Target, the AlpA family phage regulatory protein from Legionella: MTKALPIRGVIRWPGLRTLFNDDISRSTIDRWIKDKRFPAKIQLGKNSVGWDLVEVEQWFQEKARTTKGVI

Starting nanobody (VHH), numbered sequentially along the chain: EVQLVESGGGVVQPGRSLRLSCAASGFTFSSYIMHWVRQAPGKGLEWIGNIFFLGTADYNPSLKSLVTISRDDSTNTLYLQMNSLRAEDTAIYYCARAQFSPDIGLYLAYWGKGTLVTVSS

This is the structural model for those sequences.
Amino acid sequence: MTKALPIRGVIRWPGLRTLFNDDISRSTIDRWIKDKRFPAKIQLGKNSVGWDLVEVEQWFQEKARTTKGVI
Amino acid sequence: EVQLVESGGGVVQPGRSLRLSCAASGFTFSSYIMHWVRQAPGKGLEWIGNIFFLGTADYNPSLKSLVTISRDDSTNTLYLQMNSLRAEDTAIYYCARAQFSPDIGLYLAYWGKGTLVTVSS
Repeated sequence: MTKALPIRGVIRWPGLRTLFNDDISRSTIDRWIKDKRFPAKIQLGKNSVGWDLVEVEQWFQEKARTTKGVI
Repeated sequence: EVQLVESGGGVVQPGRSLRLSCAASGFTFSSYIMHWVRQAPGKGLEWIGNIFFLGTADYNPSLKSLVTISRDDSTNTLYLQMNSLRAEDTAIYYCARAQFSPDIGLYLAYWGKGTLVTVSS
């Protein structure tokens, strides 16, 4: 695994929520993950999960591309 | 209160370069995708590009060779570098903050008042 994770890091729920402007619920994110429409969780420890910040940014890049005409 | 204030506009000669700034306050700048948009006189809005929270930028394909977007999270400032300016680049230039909604996707919720760039021979 030679990803740039050590450089980019992992984001936990409070940080992820901030990237969504504090306007998204955890249940919505969990539904998207179940439907394969959002990056999967990373297990960080026994009761701790996070997300790869690079994968999250890539997800936002794809969303911006699909709504490109909404200017 | 969210505020976006553009600056650096003015009258420039064709072929010259210009760097615009957008000062942000009232929110966690480093967590937001920021955009530049322009509006030429009598025309609609034209998207220039954006920059993501890790610094990746996307550009309008028709402008990509002429513009560079950057951000400085330590000073809460967004930049637009424009090169080889032409008369058709005369416009009001706006910075905008993207907002995400599950129903709509990404949209530009907060806008600055704009800064005028006039390219005149």

Every structure and effect described here was predicted by a model, and nothing was measured in a lab.

## Candidate 1

Two mutations in the binder's CDR3, F to R at position 100 and L to Y at position 108, gave a large predicted loss. F100 had rested against target F20, W32, W59 and F60, while L108 only grazed target I71. The model could not place the mutant reliably. A charge among aromatic rings was a plausible cause, though neither mutation was tested alone.

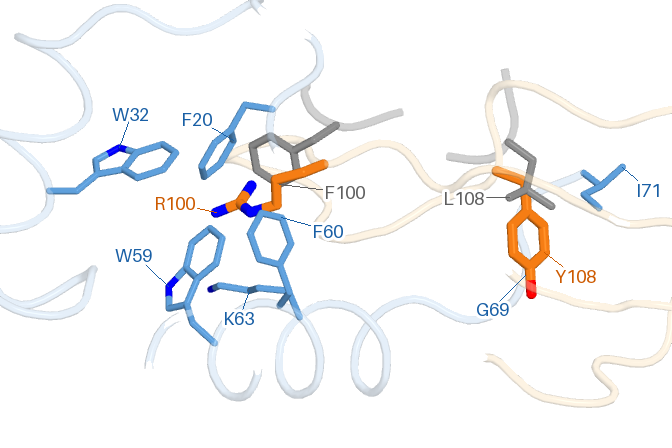
F to R at position 100 and L to Y at position 108, with old side chains gray, new ones orange, and target residues, including F20, W32, F60 and I71, blue. Only one of the repeated predictions is pictured each time, with dashes for its possible hydrogen bonds; only those that persist from model to model count as bonds in the text.

## Candidate 2

Pairing F to W at position 52 with F to R at position 100 made the nanobody far less likely to bind, by the model. In CDR2, F52 had lain against target E57, F60 and Q61. Again no dependable complex emerged, which cast suspicion on the shared arginine without clearing the tryptophan.

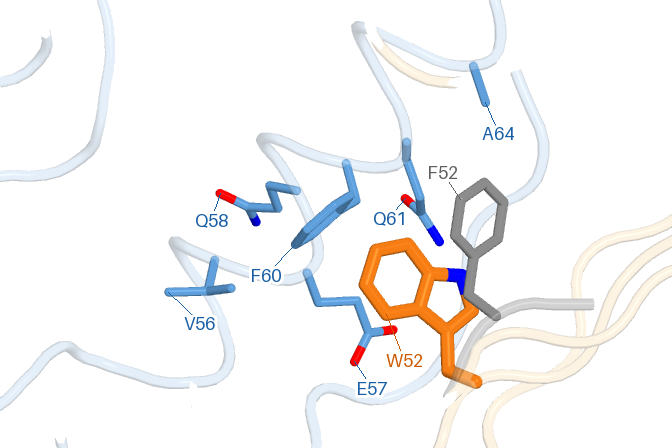
F to W at position 52, near target E57, F60, Q61 and A64.

## Candidate 3

S to N at position 31 and P to M at position 102 brought a predicted gain. In CDR1, N31 settled against target T18 and L19, which serine had only brushed. In CDR3, M102 kept proline's contact with target I24, reached W32 and formed a backbone hydrogen bond to D23, although binder F100 lost target W32 and W59.

Methionine has a flexible nonpolar side chain and the backbone NH that proline lacks, which may have suited this patch. Either mutation could have supplied the gain, and both were carried into the new parent, the best design so far.

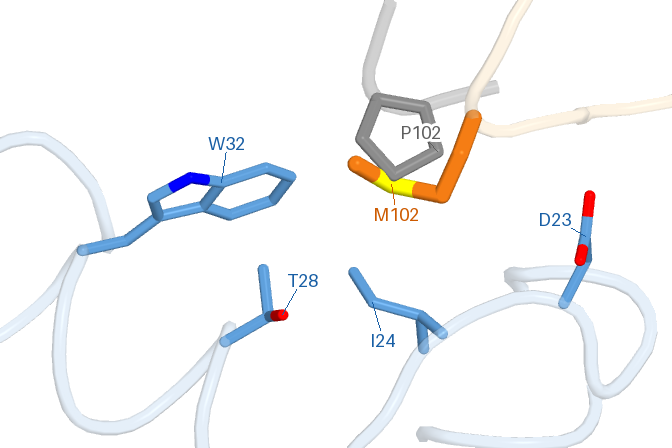
P to M at position 102, with target D23, I24, T28 and W32.

## Candidate 4

T to R at position 56, together with S to Y at position 101, was expected to hurt. In CDR2, the hydrogen bond from T56 to target E57 gave way to arginine lying against target Q61. Binder position 101 hardly reached target D23 with either side chain. Poor accommodation of one of the larger residues may have mattered, but the cause was not isolated.

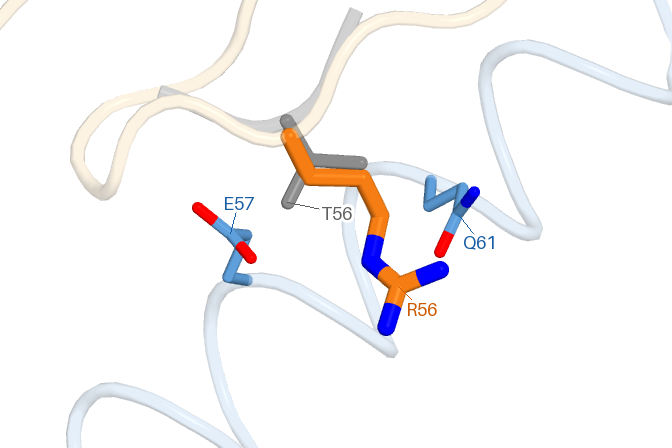
T to R at position 56, beside target E57 and Q61.

## Candidate 5

For F to W at position 53 with M to N at position 102, the predicted effect was negative. In CDR2, W53 preserved the contacts with target L19, E57 and F60, though binder N31 lost target L19. N102 only skimmed target D23, I24 and W32, all of which methionine had engaged. This suggested that a shorter, polar residue served that largely nonpolar patch poorly, although tryptophan may have contributed.

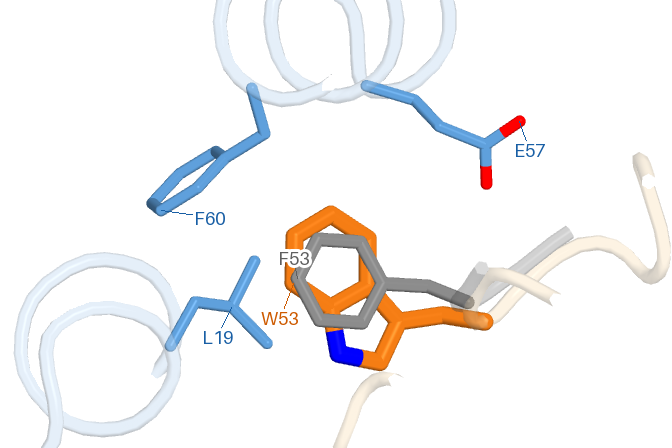
F to W at position 53, with target L19, E57 and F60.

## Candidate 6

On its own, L to I at position 108 was expected to help. This CDR3 residue shifted its contact from target V70 to I71, at the end of the target chain. Isoleucine is similarly hydrophobic but branches closer to the backbone, so shape probably made the difference. The mutation joined the parent.

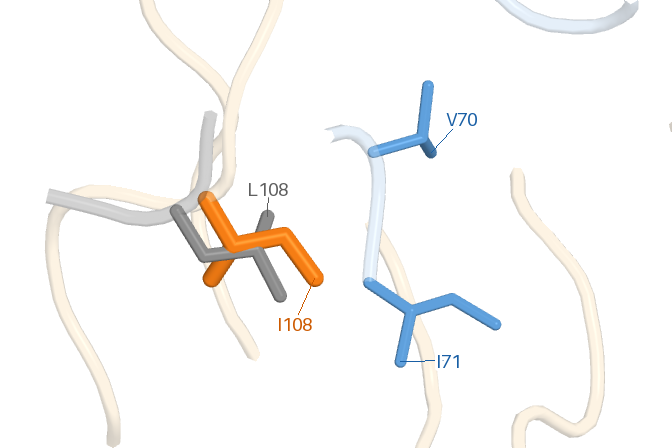
L to I at position 108, beside target V70 and I71.

## Candidate 7

A large predicted loss followed Q to V at position 99 and F to S at position 100. In the parent's CDR3, Q99 had leaned on target N21, while F100 contacted target F20 and made a backbone hydrogen bond to N21. The mutant had no reliable placement. As in the first two candidates, the ring at position 100 was gone, pointing to its importance without proving it.

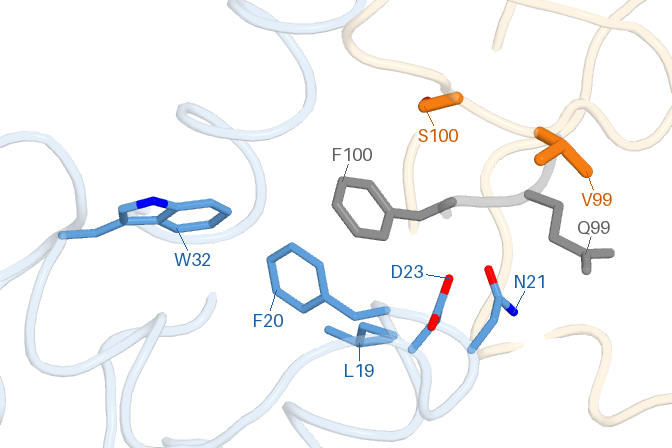
Q to V at position 99 and F to S at position 100, overlaid on the parent's pose near target F20, N21 and W32.

## Candidate 8

With Y to H at position 32 and F to L at position 53, the model judged binding far less likely. Y32 in CDR1 had hydrogen-bonded to target N21, and F53 had covered target L19 and F60 while its backbone bonded to E57. The new complex was too uncertain to show which disruption mattered.

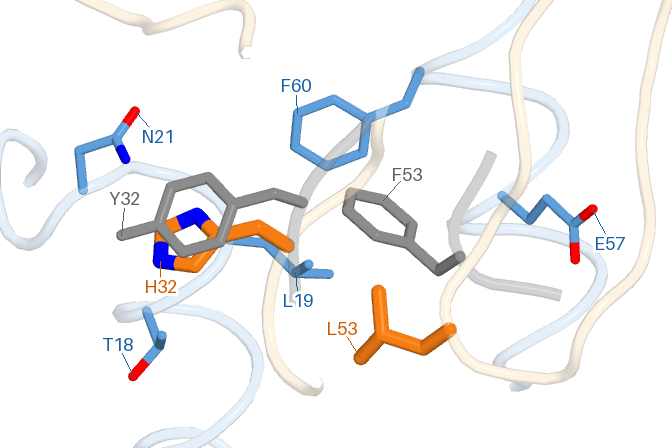
Y to H at position 32 and F to L at position 53, near target L19, N21, E57 and F60.

## Candidate 9

The predicted effect of F to L at position 52 and I to R at position 104 was positive. L52 retained target E57, F60 and Q61 but let go of A64. Position 104 in CDR3 had no lasting target contact before or after. Elsewhere, binder framework residues V37 and L45 picked up target I71, and binder F100 reached target I24.

The smaller leucine may have let the surfaces settle together, or arginine may have suited a position away from the interface. Both mutations entered the parent.

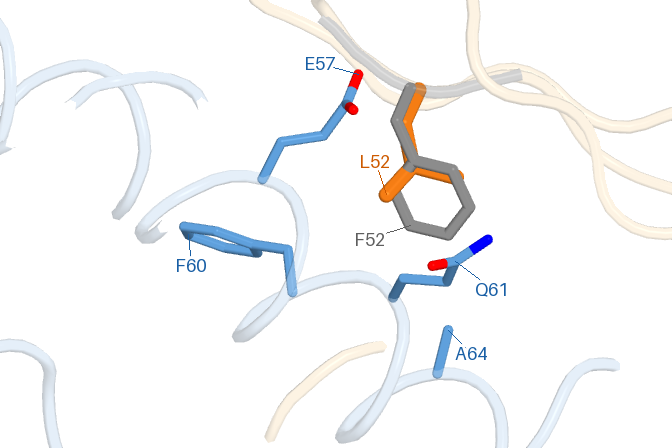
F to L at position 52, with target E57, F60, Q61 and A64.

## Candidate 10

Y to L at position 32 and F to P at position 53 were expected to hurt greatly. The model found no trustworthy arrangement for the complex. Leucine had no hydroxyl to offer target N21, while proline removed the aromatic ring from target L19 and F60 and may also have distorted CDR2.

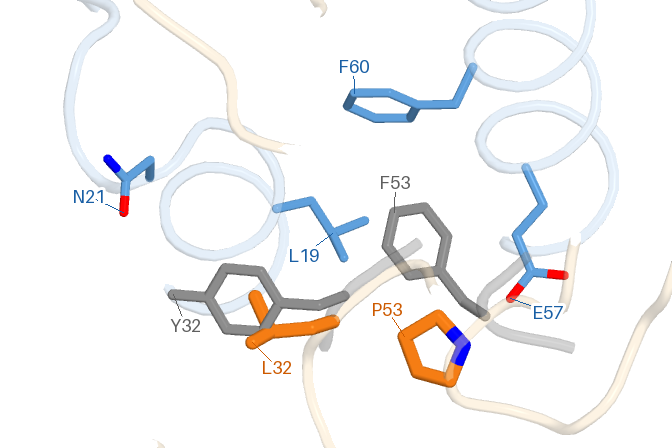
Y to L at position 32 and F to P at position 53, near target L19, N21, E57 and F60.

## Candidate 11

F to Y at position 53, made alone, produced a predicted loss. The ring still met target L19 and F60, but the backbone hydrogen bond to target E57 disappeared. Making room for the hydroxyl may have nudged the loop. A new salt bridge between binder D58 and target K68 did not compensate.

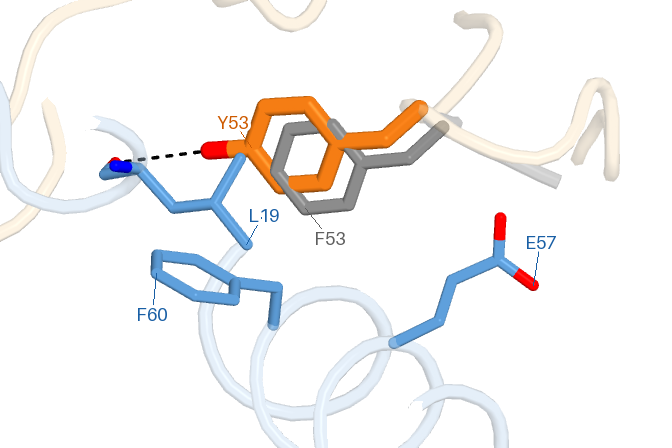
F to Y at position 53, beside target L19, E57 and F60.

## Candidate 12

The single mutation F to L at position 53 left the nanobody far less likely to bind, by the model. No reliable complex formed, so this change was enough to produce a loss like that of candidate 8. Hydrophobicity alone seemed insufficient, perhaps because leucine lacked the reach and flat face that phenylalanine presented to target L19 and F60.

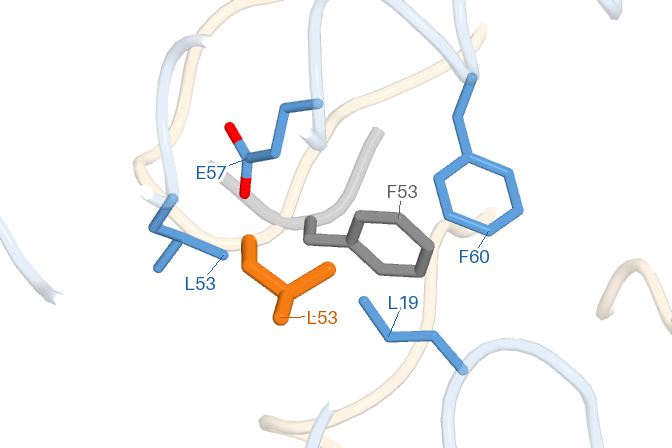
F to L at position 53, with target L19, L53, E57 and F60.

## Candidate 13

Combining F to R at position 53 with I to M at position 108 had a negative predicted effect. R53 formed a salt bridge with target E57 and a hydrogen bond to the backbone of target L19, but both it and binder L52 lost target F60. M108 touched target I71, whereas I108 had sat on V70 in this parent. The added polar contacts may not have repaid the lost packing, though methionine's share was unknown.

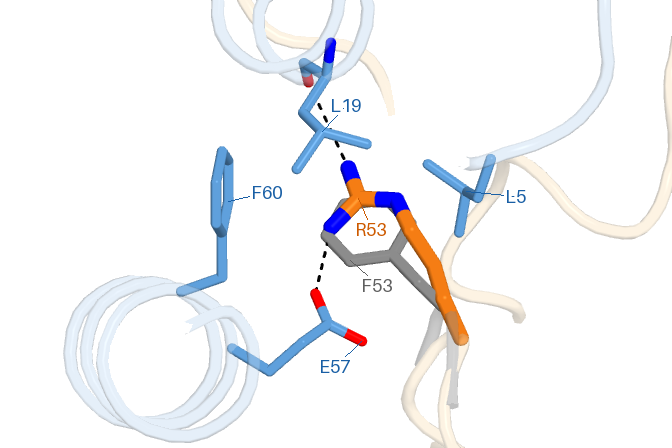
F to R at position 53, near target L5, L19, E57 and F60.

## Candidate 14

I to L at position 33 and R to T at position 104 led to a predicted loss. In CDR1, I33 had pressed against target F60, which leucine scarcely reached. T104 made only glancing contact with target T67, and the backbone hydrogen bond to target E57 passed from binder F53 to G55. Looser packing on target F60 was a reasonable but unconfirmed explanation.

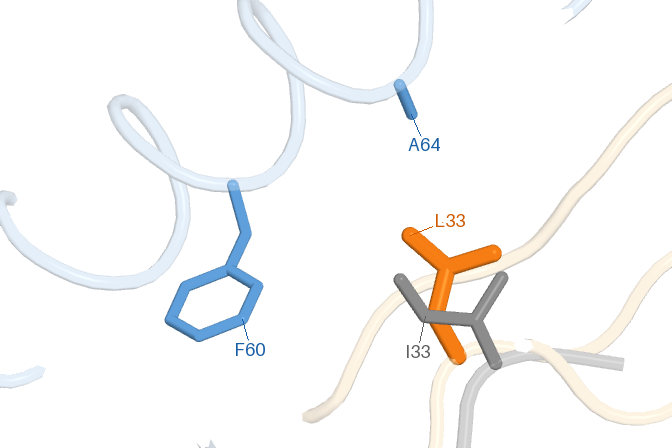
I to L at position 33, beside target F60 and A64.

## Candidate 15

G to Y at position 55 was predicted to be neutral. This CDR2 position gained a backbone hydrogen bond to target E57, which binder F53 now also packed against. The new ring found no target surface to cover, which may explain why it added nothing. The parent kept glycine.

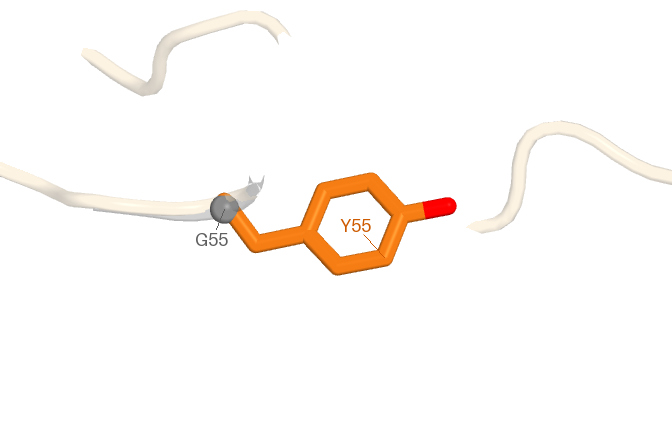
G to Y at position 55, with no target residue close enough to draw.

## Candidate 16

Y to K at position 32 and T to V at position 56 were expected neither to help nor to hurt. K32 lost the hydrogen bond to target N21, and V56 replaced the one to target E57 with packing. Meanwhile, binder N31 hydrogen-bonded to target T18, and binder F53 reached target L53 and V56. The two original bonds thus appeared replaceable, at least in this combination. The parent was unchanged.

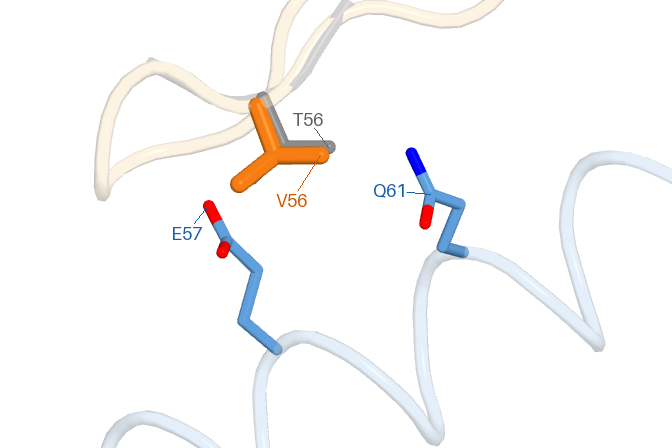
T to V at position 56, with target E57 and Q61.

## Candidate 17

Reverting L to F at position 52 while adding L to F at position 106 caused a large predicted loss. F52 regained target A64, while F106 in CDR3 kept target F60 and K63 but traded A64 for W59. Binder V37 and L45 both lost target I71. Earlier parents had tolerated F52, so crowding by F106, alone or with that second ring, seemed the likelier cause.

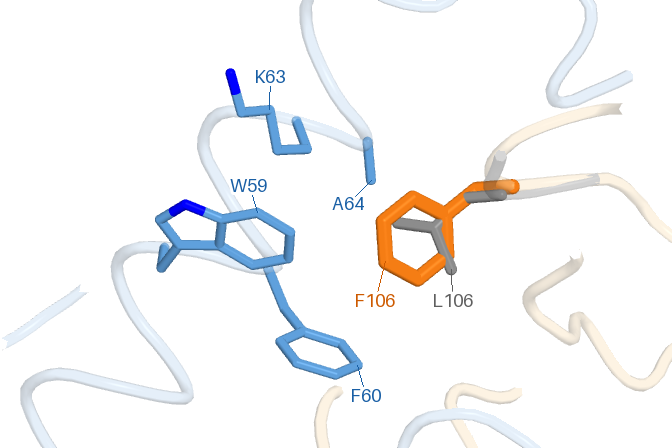
L to F at position 106, near target W59, F60, K63 and A64.

## The final design and what the target favors

Candidate 9 was the best design overall: EVQLVESGGGVVQPGRSLRLSCAASGFTFSNYIMHWVRQAPGKGLEWIGNILFLGTADYNPSLKSLVTISRDDSTNTLYLQMNSLRAEDTAIYYCARAQFSMDRGLYIAYWGKGTLVTVSS

It carried S to N at position 31, F to L at position 52, P to M at position 102, I to R at position 104 and L to I at position 108. Together they gave a large predicted gain over the start, with moderate confidence in the modelled interface.

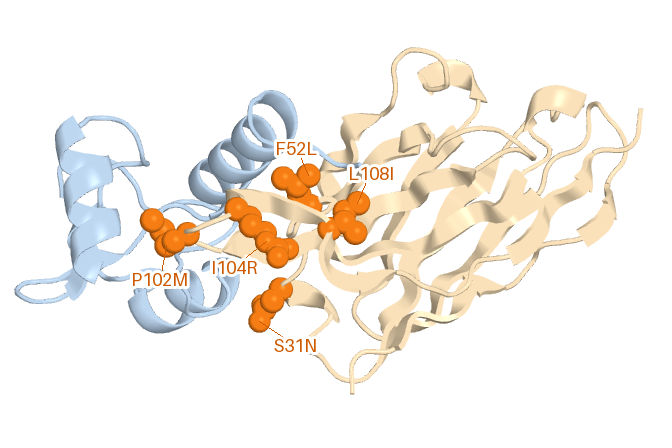
The whole final complex, with the target pale blue, the binder pale orange and side chains that differ from the start as orange spheres.

The predictions favored a close-fitting hydrophobic cluster around target F60, built from binder I33, L52, F53 and L106. The evidence was clearest at position 53, where phenylalanine outperformed both tyrosine and leucine in single mutations. Alongside, binder T56 and the backbones of F53 and L54 hydrogen-bonded to target E57, and binder D58 paired with target R65.

Around target F20 and I24, the model preferred an aromatic residue at binder position 100 and a long nonpolar one at 102, judging from paired mutations. Target V70 and I71 were best served by isoleucine at binder position 108 and the hydrophobic framework residues V37, L45 and W47.

The predictions argued against replacing binder F53, putting charged or small polar residues at 100, or installing rings at both 52 and 106. Extra hydrogen bonds and salt bridges did not ensure a predicted gain, so preserving the nonpolar fit appeared to come first.